# Mutations at a nanobody interface with an archaeal pyridoxamine 5'-phosphate oxidase family protein

A methionine, set in a helix among charged and polar neighbours, was the most distinctive residue of the site studied here. The target was an archaeal member of the pyridoxamine 5'-phosphate oxidase family, possibly a single domain of it, and the binder was a nanobody. All structures and outcomes described below were predicted by computation, and none was measured.

Target sequence: MDVQKIPAMERKEYDAFIANQYMSRIAFKGDYPYVAPFLYVFNGKFIYFLSTRYGKKVELVKSDPQVAVEIEDYSSDMSEYRFVTLQGCINEVDNASEKLEVRQMFIELIRKNNLSPNILAALGHSPQDPLESLLKEETSIVWKLVDVQEIVALKSS

Starting nanobody sequence: QVKLEESGGGSVQAGGSLRLSCAASGHTYDFAAMGWFRQVPGKEREGVARIQSANGLAWYADSVRDRFTISQDNAKNTVYLQMNSLKLEDTAIYYCTLGRYFLPGSPDEDEVWGQGTQVTVSS

Backbone model:
Amino acid sequence: MDVQKIPAMERKEYDAFIANQYMSRIAFKGDYPYVAPFLYVFNGKFIYFLSTRYGKKVELVKSDPQVAVEIEDYSSDMSEYRFVTLQGCINEVDNASEKLEVRQMFIELIRKNNLSPNILAALGHSPQDPLESLLKEETSIVWKLVDVQEIVALKSS
Amino acid sequence: QVKLEESGGGSVQAGGSLRLSCAASGHTYDFAAMGWFRQVPGKEREGVARIQSANGLAWYADSVRDRFTISQDNAKNTVYLQMNSLKLEDTAIYYCTLGRYFLPGSPDEDEVWGQGTQVTVSS
Repeated sequence: MDVQKIPAMERKEYDAFIANQYMSRIAFKGDYPYVAPFLYVFNGKFIYFLSTRYGKKVELVKSDPQVAVEIEDYSSDMSEYRFVTLQGCINEVDNASEKLEVRQMFIELIRKNNLSPNILAALGHSPQDPLESLLKEETSIVWKLVDVQEIVALKSS
Repeated sequence: QVKLEESGGGSVQAGGSLRLSCAASGHTYDFAAMGWFRQVPGKEREGVARIQSANGLAWYADSVRDRFTISQDNAKNTVYLQMNSLKLEDTAIYYCTLGRYFLPGSPDEDEVWGQGTQVTVSS
């Protein structure tokens, strides 16, 4: 039985793809795999997330920071698709200026894409609050994907 | 290496407009961000506006938000800063910059800096 190989994206292609998406899925290690969706920003070097401060995903990261991150886009008939999986570790960002810069990127992402206030709940913030509430740290933490060991980046031909 | 060619500075009365341009040439592939920092004499440089080349995501300092607009022409490796409703406090040397990654208010370690363009706003 021959297995057809899906074409790969080169680094220029998958960097541009990652920069032009904003939804991902993170797979966490546990007794069973756990998968949850995450909005992200990409500054050209690192992928960052905002996480709520509590919950299963936070406990799993504290136990084992190794994760897989998946980013995808596809046409409704699957004639065009791009899939990226990155294997690495989640670090909580502690540097004050880095946290501020990332939170500002989330604000600009929401503005640029005209995203609904409902997205604030997914980031650990209230949809009723001003967008600038994303600069406050009491309900969310900044995560960074580091130590990327493998990238699998596939596309339709 | 990389070169930055800046243009568009000058003098204008308060309330007026100016448009800055910056064209990057050379080995620009590894750079994700372009924009402007400015420096008032005797003060530290501050970020004004930056744009992430791949997706057009822009950041603005609070003092210029809604008055300044950054845009890009990727075919020409050029960015523009449209500066409207200029105020006396906008008087500064404006430096075009090219960064390896997009940091909204901060330069990265390898930031490339232009020579600077004087903008003077008078009453």

Residues were numbered sequentially along each chain, not by an antibody scheme. In the starting model, the binder's CDR2 reached target Ala19, Asn20 and Phe42, as well as Gln104, Glu108 and Lys112 on the helix. CDR3 lay against the target loop around Asn43 and against Glu101 and Met105. Each variant was made from the best design so far and compared with it.

## Phe102→Trp

The Phe102→Trp variant was predicted to bind the target worse. In CDR3, Phe102 had packed against target Asn43 and Met105 and shared a main-chain hydrogen bond with Asn43. Tryptophan yielded no reliable pose, perhaps because its larger ring system did not fit between loop and helix. Phenylalanine was retained.

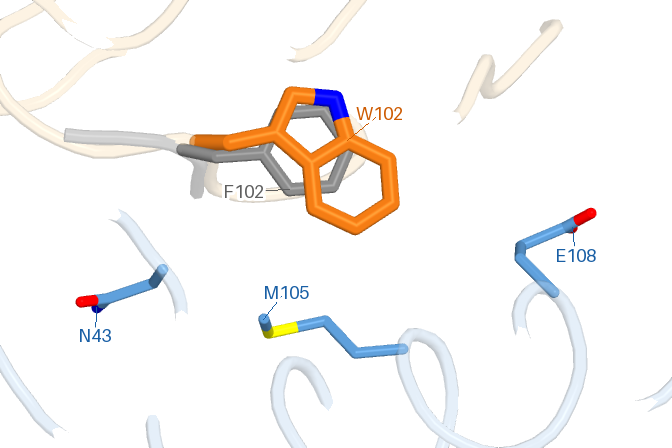
Phe102→Trp beside target Asn43, Met105 and Glu108, with the old side chain gray, the new one orange and target residues blue. Only one of the repeated predictions is pictured each time, with dashes for its possible hydrogen bonds; only those that persist from model to model count as bonds in the text.

## Ala32→Pro and Ser106→His

Together, Ala32→Pro and Ser106→His were expected to leave the binder far better able to bind. Ala32 in CDR1 had grazed target Asn43 and Gly44, whereas proline made no lasting contact. In CDR3, Ser106 had hydrogen-bonded to target Glu101; histidine instead bonded to and packed against target Ser97.

The pose also shifted. Binder Gln52 came to rest on target Asn43 and binder Tyr101 on target Glu101, while the hydrogen bond to the target's Phe42 backbone passed from Gln52 to binder Asn55. Contacts of binder Tyr29 with target Lys12 and binder Ala54 with target Asn20 disappeared. Neither mutation could be credited alone, and both were carried forward.

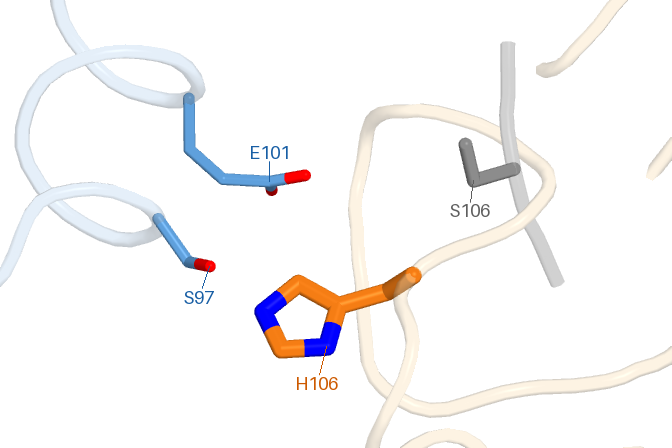
Ser106→His near target Ser97 and Glu101, with the old binder superimposed on the new pose.

## Ala58→Lys

Ala58→Lys was judged likely to be strongly detrimental to binding. Ala58 in CDR2 had only brushed target Glu108, and the lysine variant could not be placed with confidence. So marginal a contact did not explain the result. The mutation was discarded.

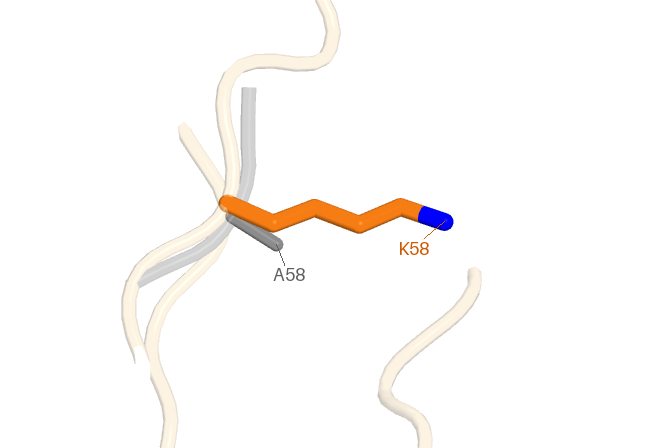
Ala58→Lys overlaid on the earlier pose, with no target residue near enough to draw.

## Asn55→Tyr

The predicted effect of Asn55→Tyr was highly unfavorable for binding. Asn55 in CDR2 had hydrogen-bonded to the backbone of target Phe42 and, through its own backbone, to target Lys112. No dependable pose emerged with tyrosine, which probably could not reproduce the close polar contact of a short amide. Asparagine stayed.

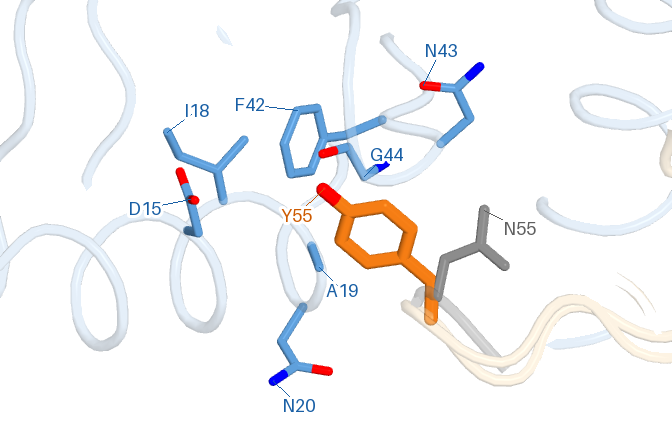
Asn55→Tyr overlaid on the earlier pose, near target Ala19, Asn20, Phe42 and Asn43.

## Gln52→Phe

The modelled affinity with Gln52→Phe exceeded that of the best design so far. Glutamine at this CDR2 position had packed against target Asn43 alone. Phenylalanine kept that contact and also reached target Met105, while binder His106 gained packing against target Glu101. Aromatic rings pair well with methionine's sulfur-containing side chain, which plausibly accounted for the gain. The mutation was carried forward.

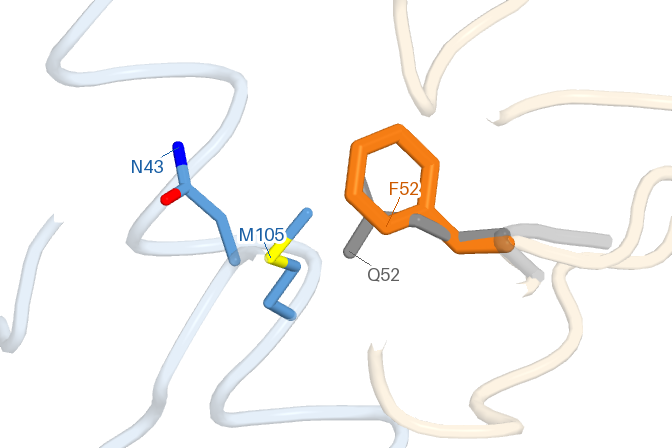
Gln52→Phe with target Asn43 and Met105.

## Tyr101→Arg

Tyr101→Arg was estimated to diminish binding greatly. Tyr101 in CDR3 had lain against target Glu101. Although arginine offered the opposite charge to that glutamate, the variant had no convincing pose. Packing by the ring appeared to matter more than a possible salt bridge, and tyrosine was kept.

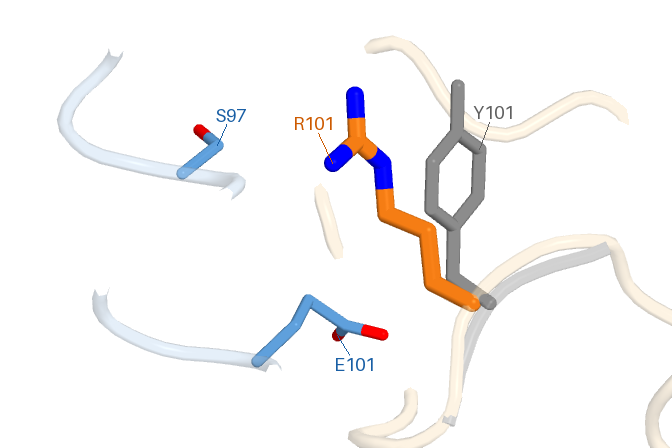
Tyr101→Arg overlaid on the earlier pose, near target Ser97 and Glu101.

## Ala58→Lys with Phe52 present

This time, the Ala58→Lys variant was predicted to bind about as well as the best design so far. Lysine, like alanine, only skimmed target Glu108 and formed no salt bridge, although binder Pro107 gained a contact with target Ser97. The parent differed from that of the earlier attempt only by Phe52, which may have steadied the interface enough to tolerate the lysine. The mutation was not adopted.

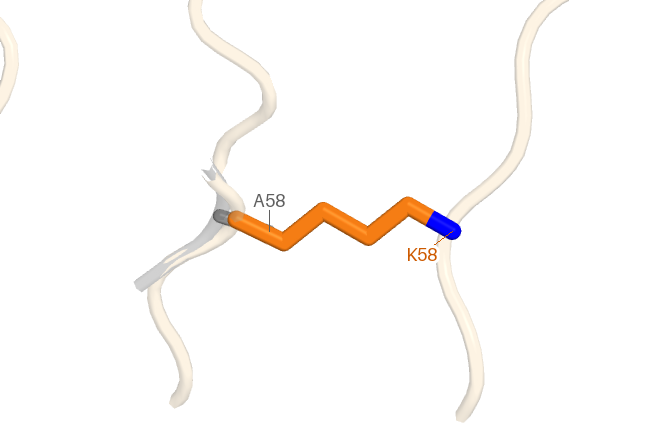
Ala58→Lys, with no target residue close enough to be shown.

## Asn55→Ile

Asn55→Ile was expected to leave the binder much less able to bind. The hydrogen bond from Asn55 to the target's Phe42 backbone had persisted in the parent, but an isoleucine side chain cannot make one, and the pose became uncertain. Taken with the tyrosine variant, this suggested a need for a small polar side chain. Asparagine again remained.

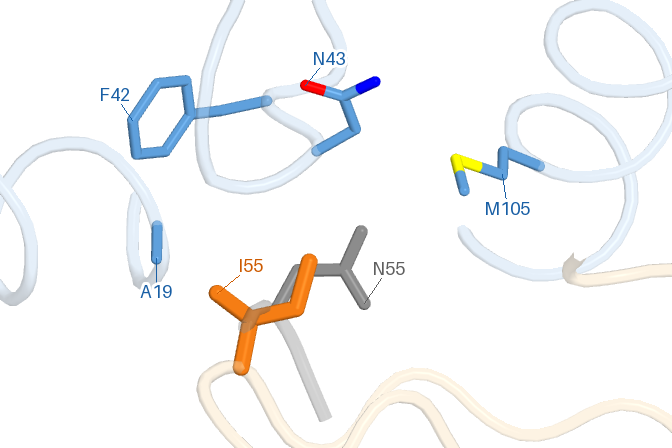
Asn55→Ile overlaid on the earlier pose, near target Ala19, Phe42, Asn43 and Met105.

## Phe102→Tyr

The calculations marked Phe102→Tyr as very detrimental to binding. By this stage, Phe102 packed against target Gln104, Met105 and Glu108, and its backbone hydrogen-bonded to target Glu101. Adding a single hydroxyl left no trustworthy pose. Although tryptophan had been tried in a different pose, both results suggested little tolerance for a larger or more polar ring. Phenylalanine stayed.

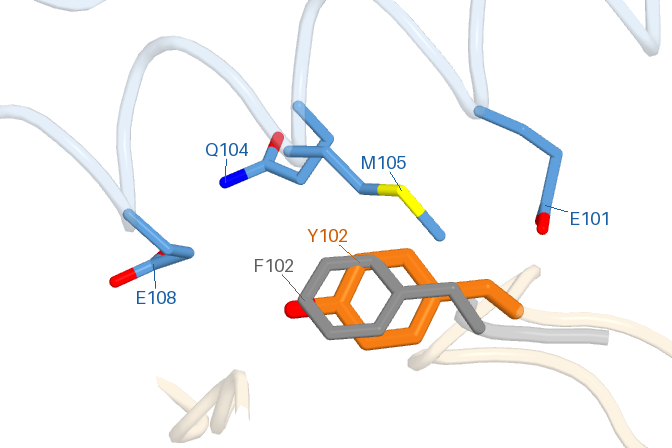
Phe102→Tyr overlaid on the earlier pose, beside target Glu101, Gln104, Met105 and Glu108.

## Tyr101→Asp

Tyr101→Asp had an unfavorable predicted effect on binding. Aspartate still packed against target Glu101, as tyrosine had, but brought two negative charges together. Binder His106 also lost its packing against target Ser97 and Glu101. Repulsion probably contributed, yet arginine had fared worse still, so loss of the neutral ring was the likelier common cause. The mutation was rejected.

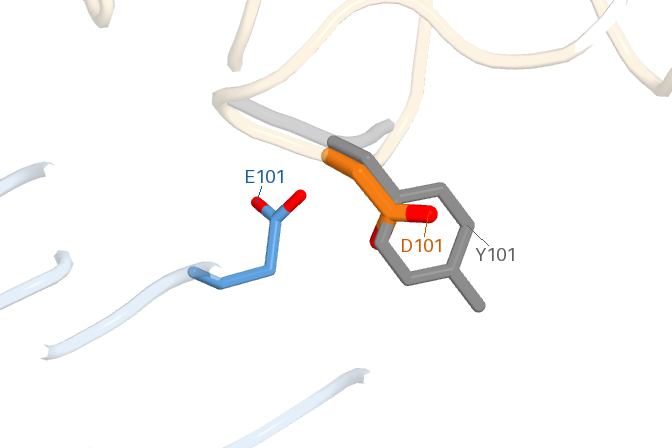
Tyr101→Asp next to target Glu101.

## Leu57→Glu

The computed affinity with Leu57→Glu trailed far behind that of the best design so far. Leu57 in CDR2 had packed against target Met105 and Leu109, a hydrophobic patch on the helix. The glutamate variant lacked a credible pose, presumably because a carboxylate could not replace leucine's close nonpolar fit, particularly near target Glu108. Leucine was retained.

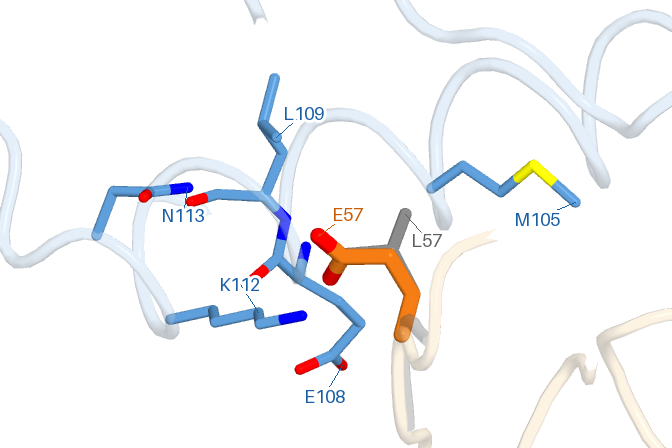
Leu57→Glu overlaid on the earlier pose, among target Met105, Glu108, Leu109 and Lys112.

## Ala54→Ser and Trp59→His

Ala54→Ser and Trp59→His, both in CDR2, were together estimated to weaken binding sharply. Ala54 had lightly touched target Ala19, Asn43 and Gly44, and Trp59 had packed against target Gln104. The double variant was not reliably positioned. Either the added hydroxyl or the smaller ring might have been responsible, and neither mutation was kept.

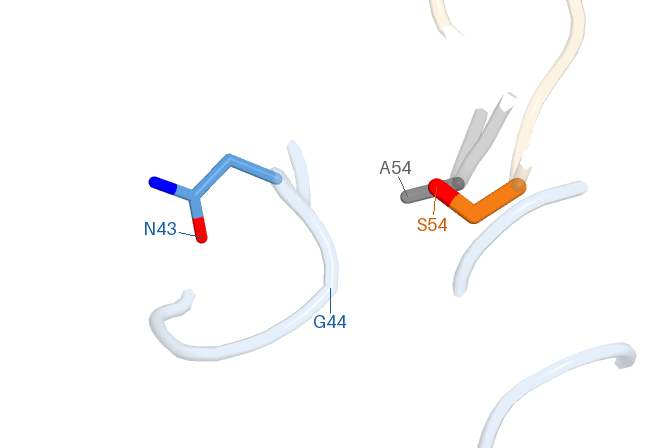
Ala54→Ser overlaid on the earlier pose, near target Asn43 and Gly44.

## Leu57→Trp

The Leu57→Trp variant was predicted to bind far worse. Tryptophan preserved the largely hydrophobic character of the leucine that had rested on target Met105 and Leu109, yet no secure pose was found. The space beside the helix was probably too confined for an indole, and the mutation was dropped.

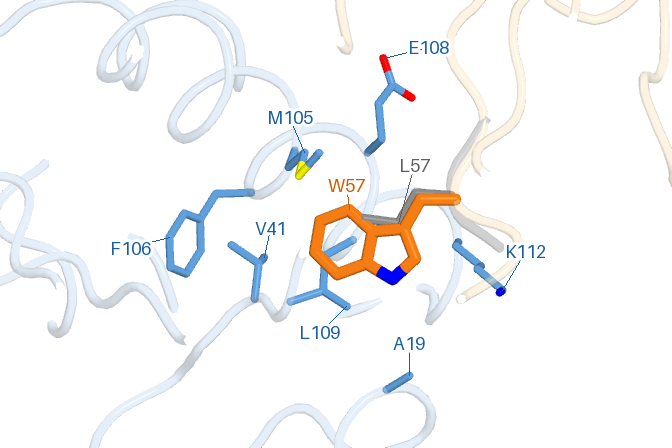
Leu57→Trp overlaid on the earlier pose, with target residues including Val41, Met105, Phe106 and Leu109.

## Phe52→Ile

Phe52→Ile was expected to leave the binder far less able to bind. Isoleucine maintained packing against target Asn43 but lost Met105, and a new contact between binder Asn55 and target Ala19 evidently did not compensate. Of the three side chains examined here, only phenylalanine reached the methionine, suggesting that reach and shape mattered beyond hydrophobicity. It was retained.

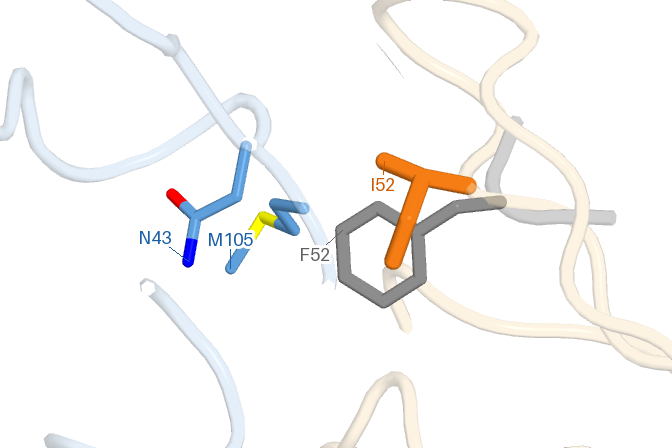
Phe52→Ile with target Asn43 and Met105.

## Leu103→Thr

Leu103→Thr was computed to be severely detrimental to binding. Leu103 in CDR3 had packed against target Leu100, Glu101 and Gln104, with a backbone hydrogen bond to Glu101. Threonine gave no well-defined pose. Being shorter and polar, it probably could not cover the same stretch of helix, and leucine stayed.

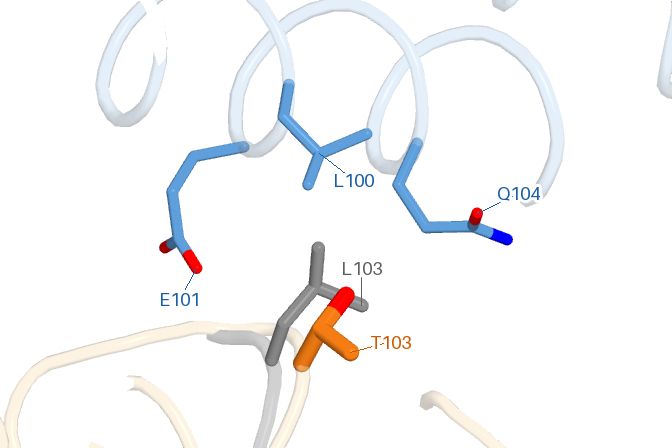
Leu103→Thr overlaid on the earlier pose, beside target Leu100, Glu101 and Gln104.

## His106→Gln

The modelled effect of His106→Gln on binding was strongly unfavorable. His106 had packed against target Ser97 and Glu101, whereas the glutamine variant could not be placed reliably. Both side chains can form hydrogen bonds, so the flat imidazole ring may have been the important feature. Histidine was kept.

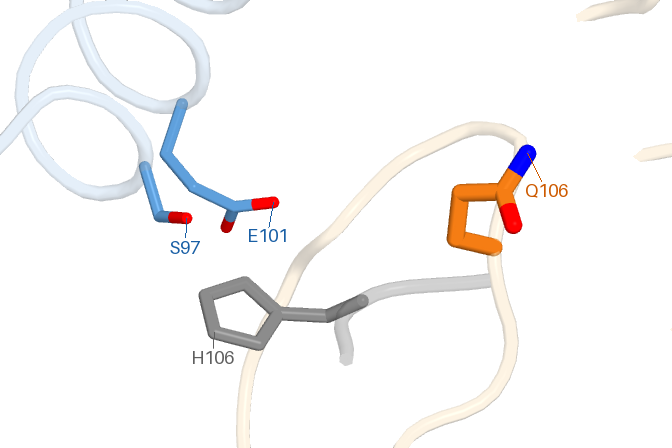
His106→Gln overlaid on the earlier pose, near target Ser97 and Glu101.

## Leu57→Phe

The predicted affinity with Leu57→Phe fell well short of that of the best design so far. Leucine's packing against target Met105 and Leu109 again gave way to an uncertain pose. With one acidic and two aromatic replacements all faring poorly, the position appeared to require both nonpolar character and a leucine-like shape. The mutation was set aside.

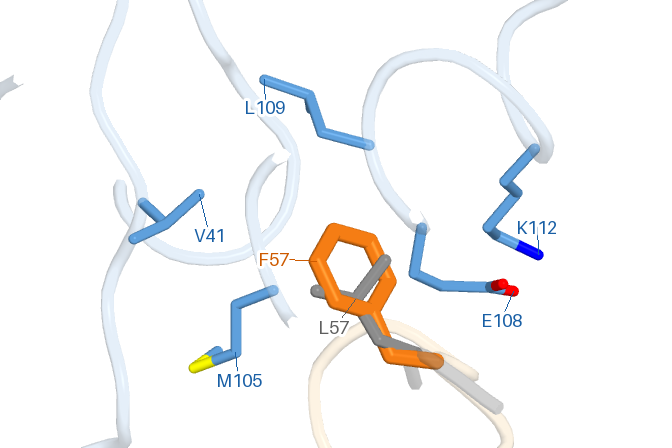
Leu57→Phe among target Val41, Met105, Glu108, Leu109 and Lys112.

## Ala54→Pro

Ala54→Pro was estimated to boost binding. Alanine had made only glancing contact with target Ala19, Asn43 and Gly44, whereas proline packed against Asn43 and Gly44. Its ring probably filled the space beside this target loop and may also have stiffened CDR2. The mutation was carried forward.

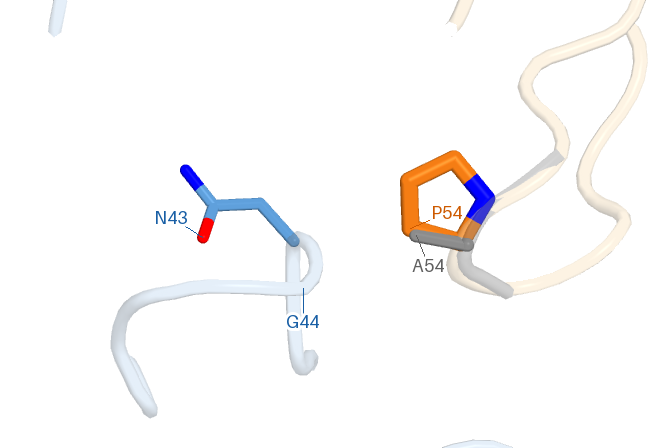
Ala54→Pro beside target Asn43 and Gly44.

## The final design and the preferences of the site

The best design overall combined Ala32→Pro, Gln52→Phe, Ala54→Pro and Ser106→His. It was predicted to bind far better than the starting nanobody, although its interface was modelled with only moderate confidence.

Final nanobody sequence: QVKLEESGGGSVQAGGSLRLSCAASGHTYDFPAMGWFRQVPGKEREGVARIFSPNGLAWYADSVRDRFTISQDNAKNTVYLQMNSLKLEDTAIYYCTLGRYFLPGHPDEDEVWGQGTQVTVSS

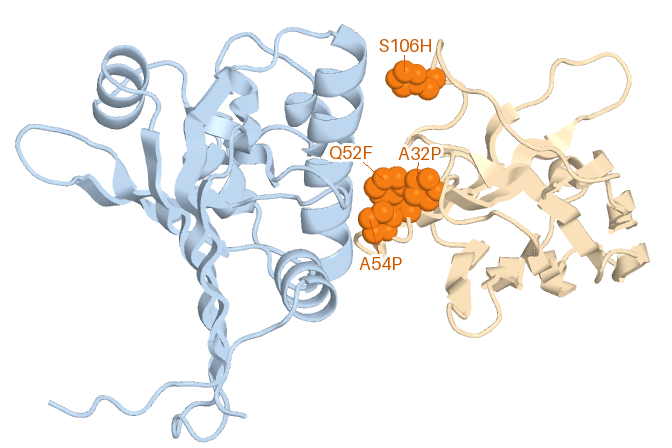
The whole final complex, with the target pale blue, the binder pale orange and the side chains that differ from the start as orange spheres.

The predictions favored closely fitted nonpolar side chains around target Met105, supplied by binder Phe52, Leu57 and Phe102. At the target's Phe42–Gly44 loop, they favored a compact proline at binder position 54 and a small hydrogen-bonding amide at 55. Along the helix from target Ser97 to Gln104, they favored a neutral aromatic ring at binder position 101, leucine at 103 and histidine at 106. Binder Trp59 packed against target Gln104 and framework Arg65 formed a salt bridge with target Glu108, but neither was tested alone, nor was binder Pro32.

On the binder, the predictions argued against larger or more polar rings at 102, aromatic or acidic residues at 57, and bulky or nonpolar replacements at 55. They also disfavored giving up the rings at 52 and 106 or shortening the leucine at 103. Despite the site's glutamates, added positive charge brought no predicted gain at 58, and charge of either sign was best avoided at 101.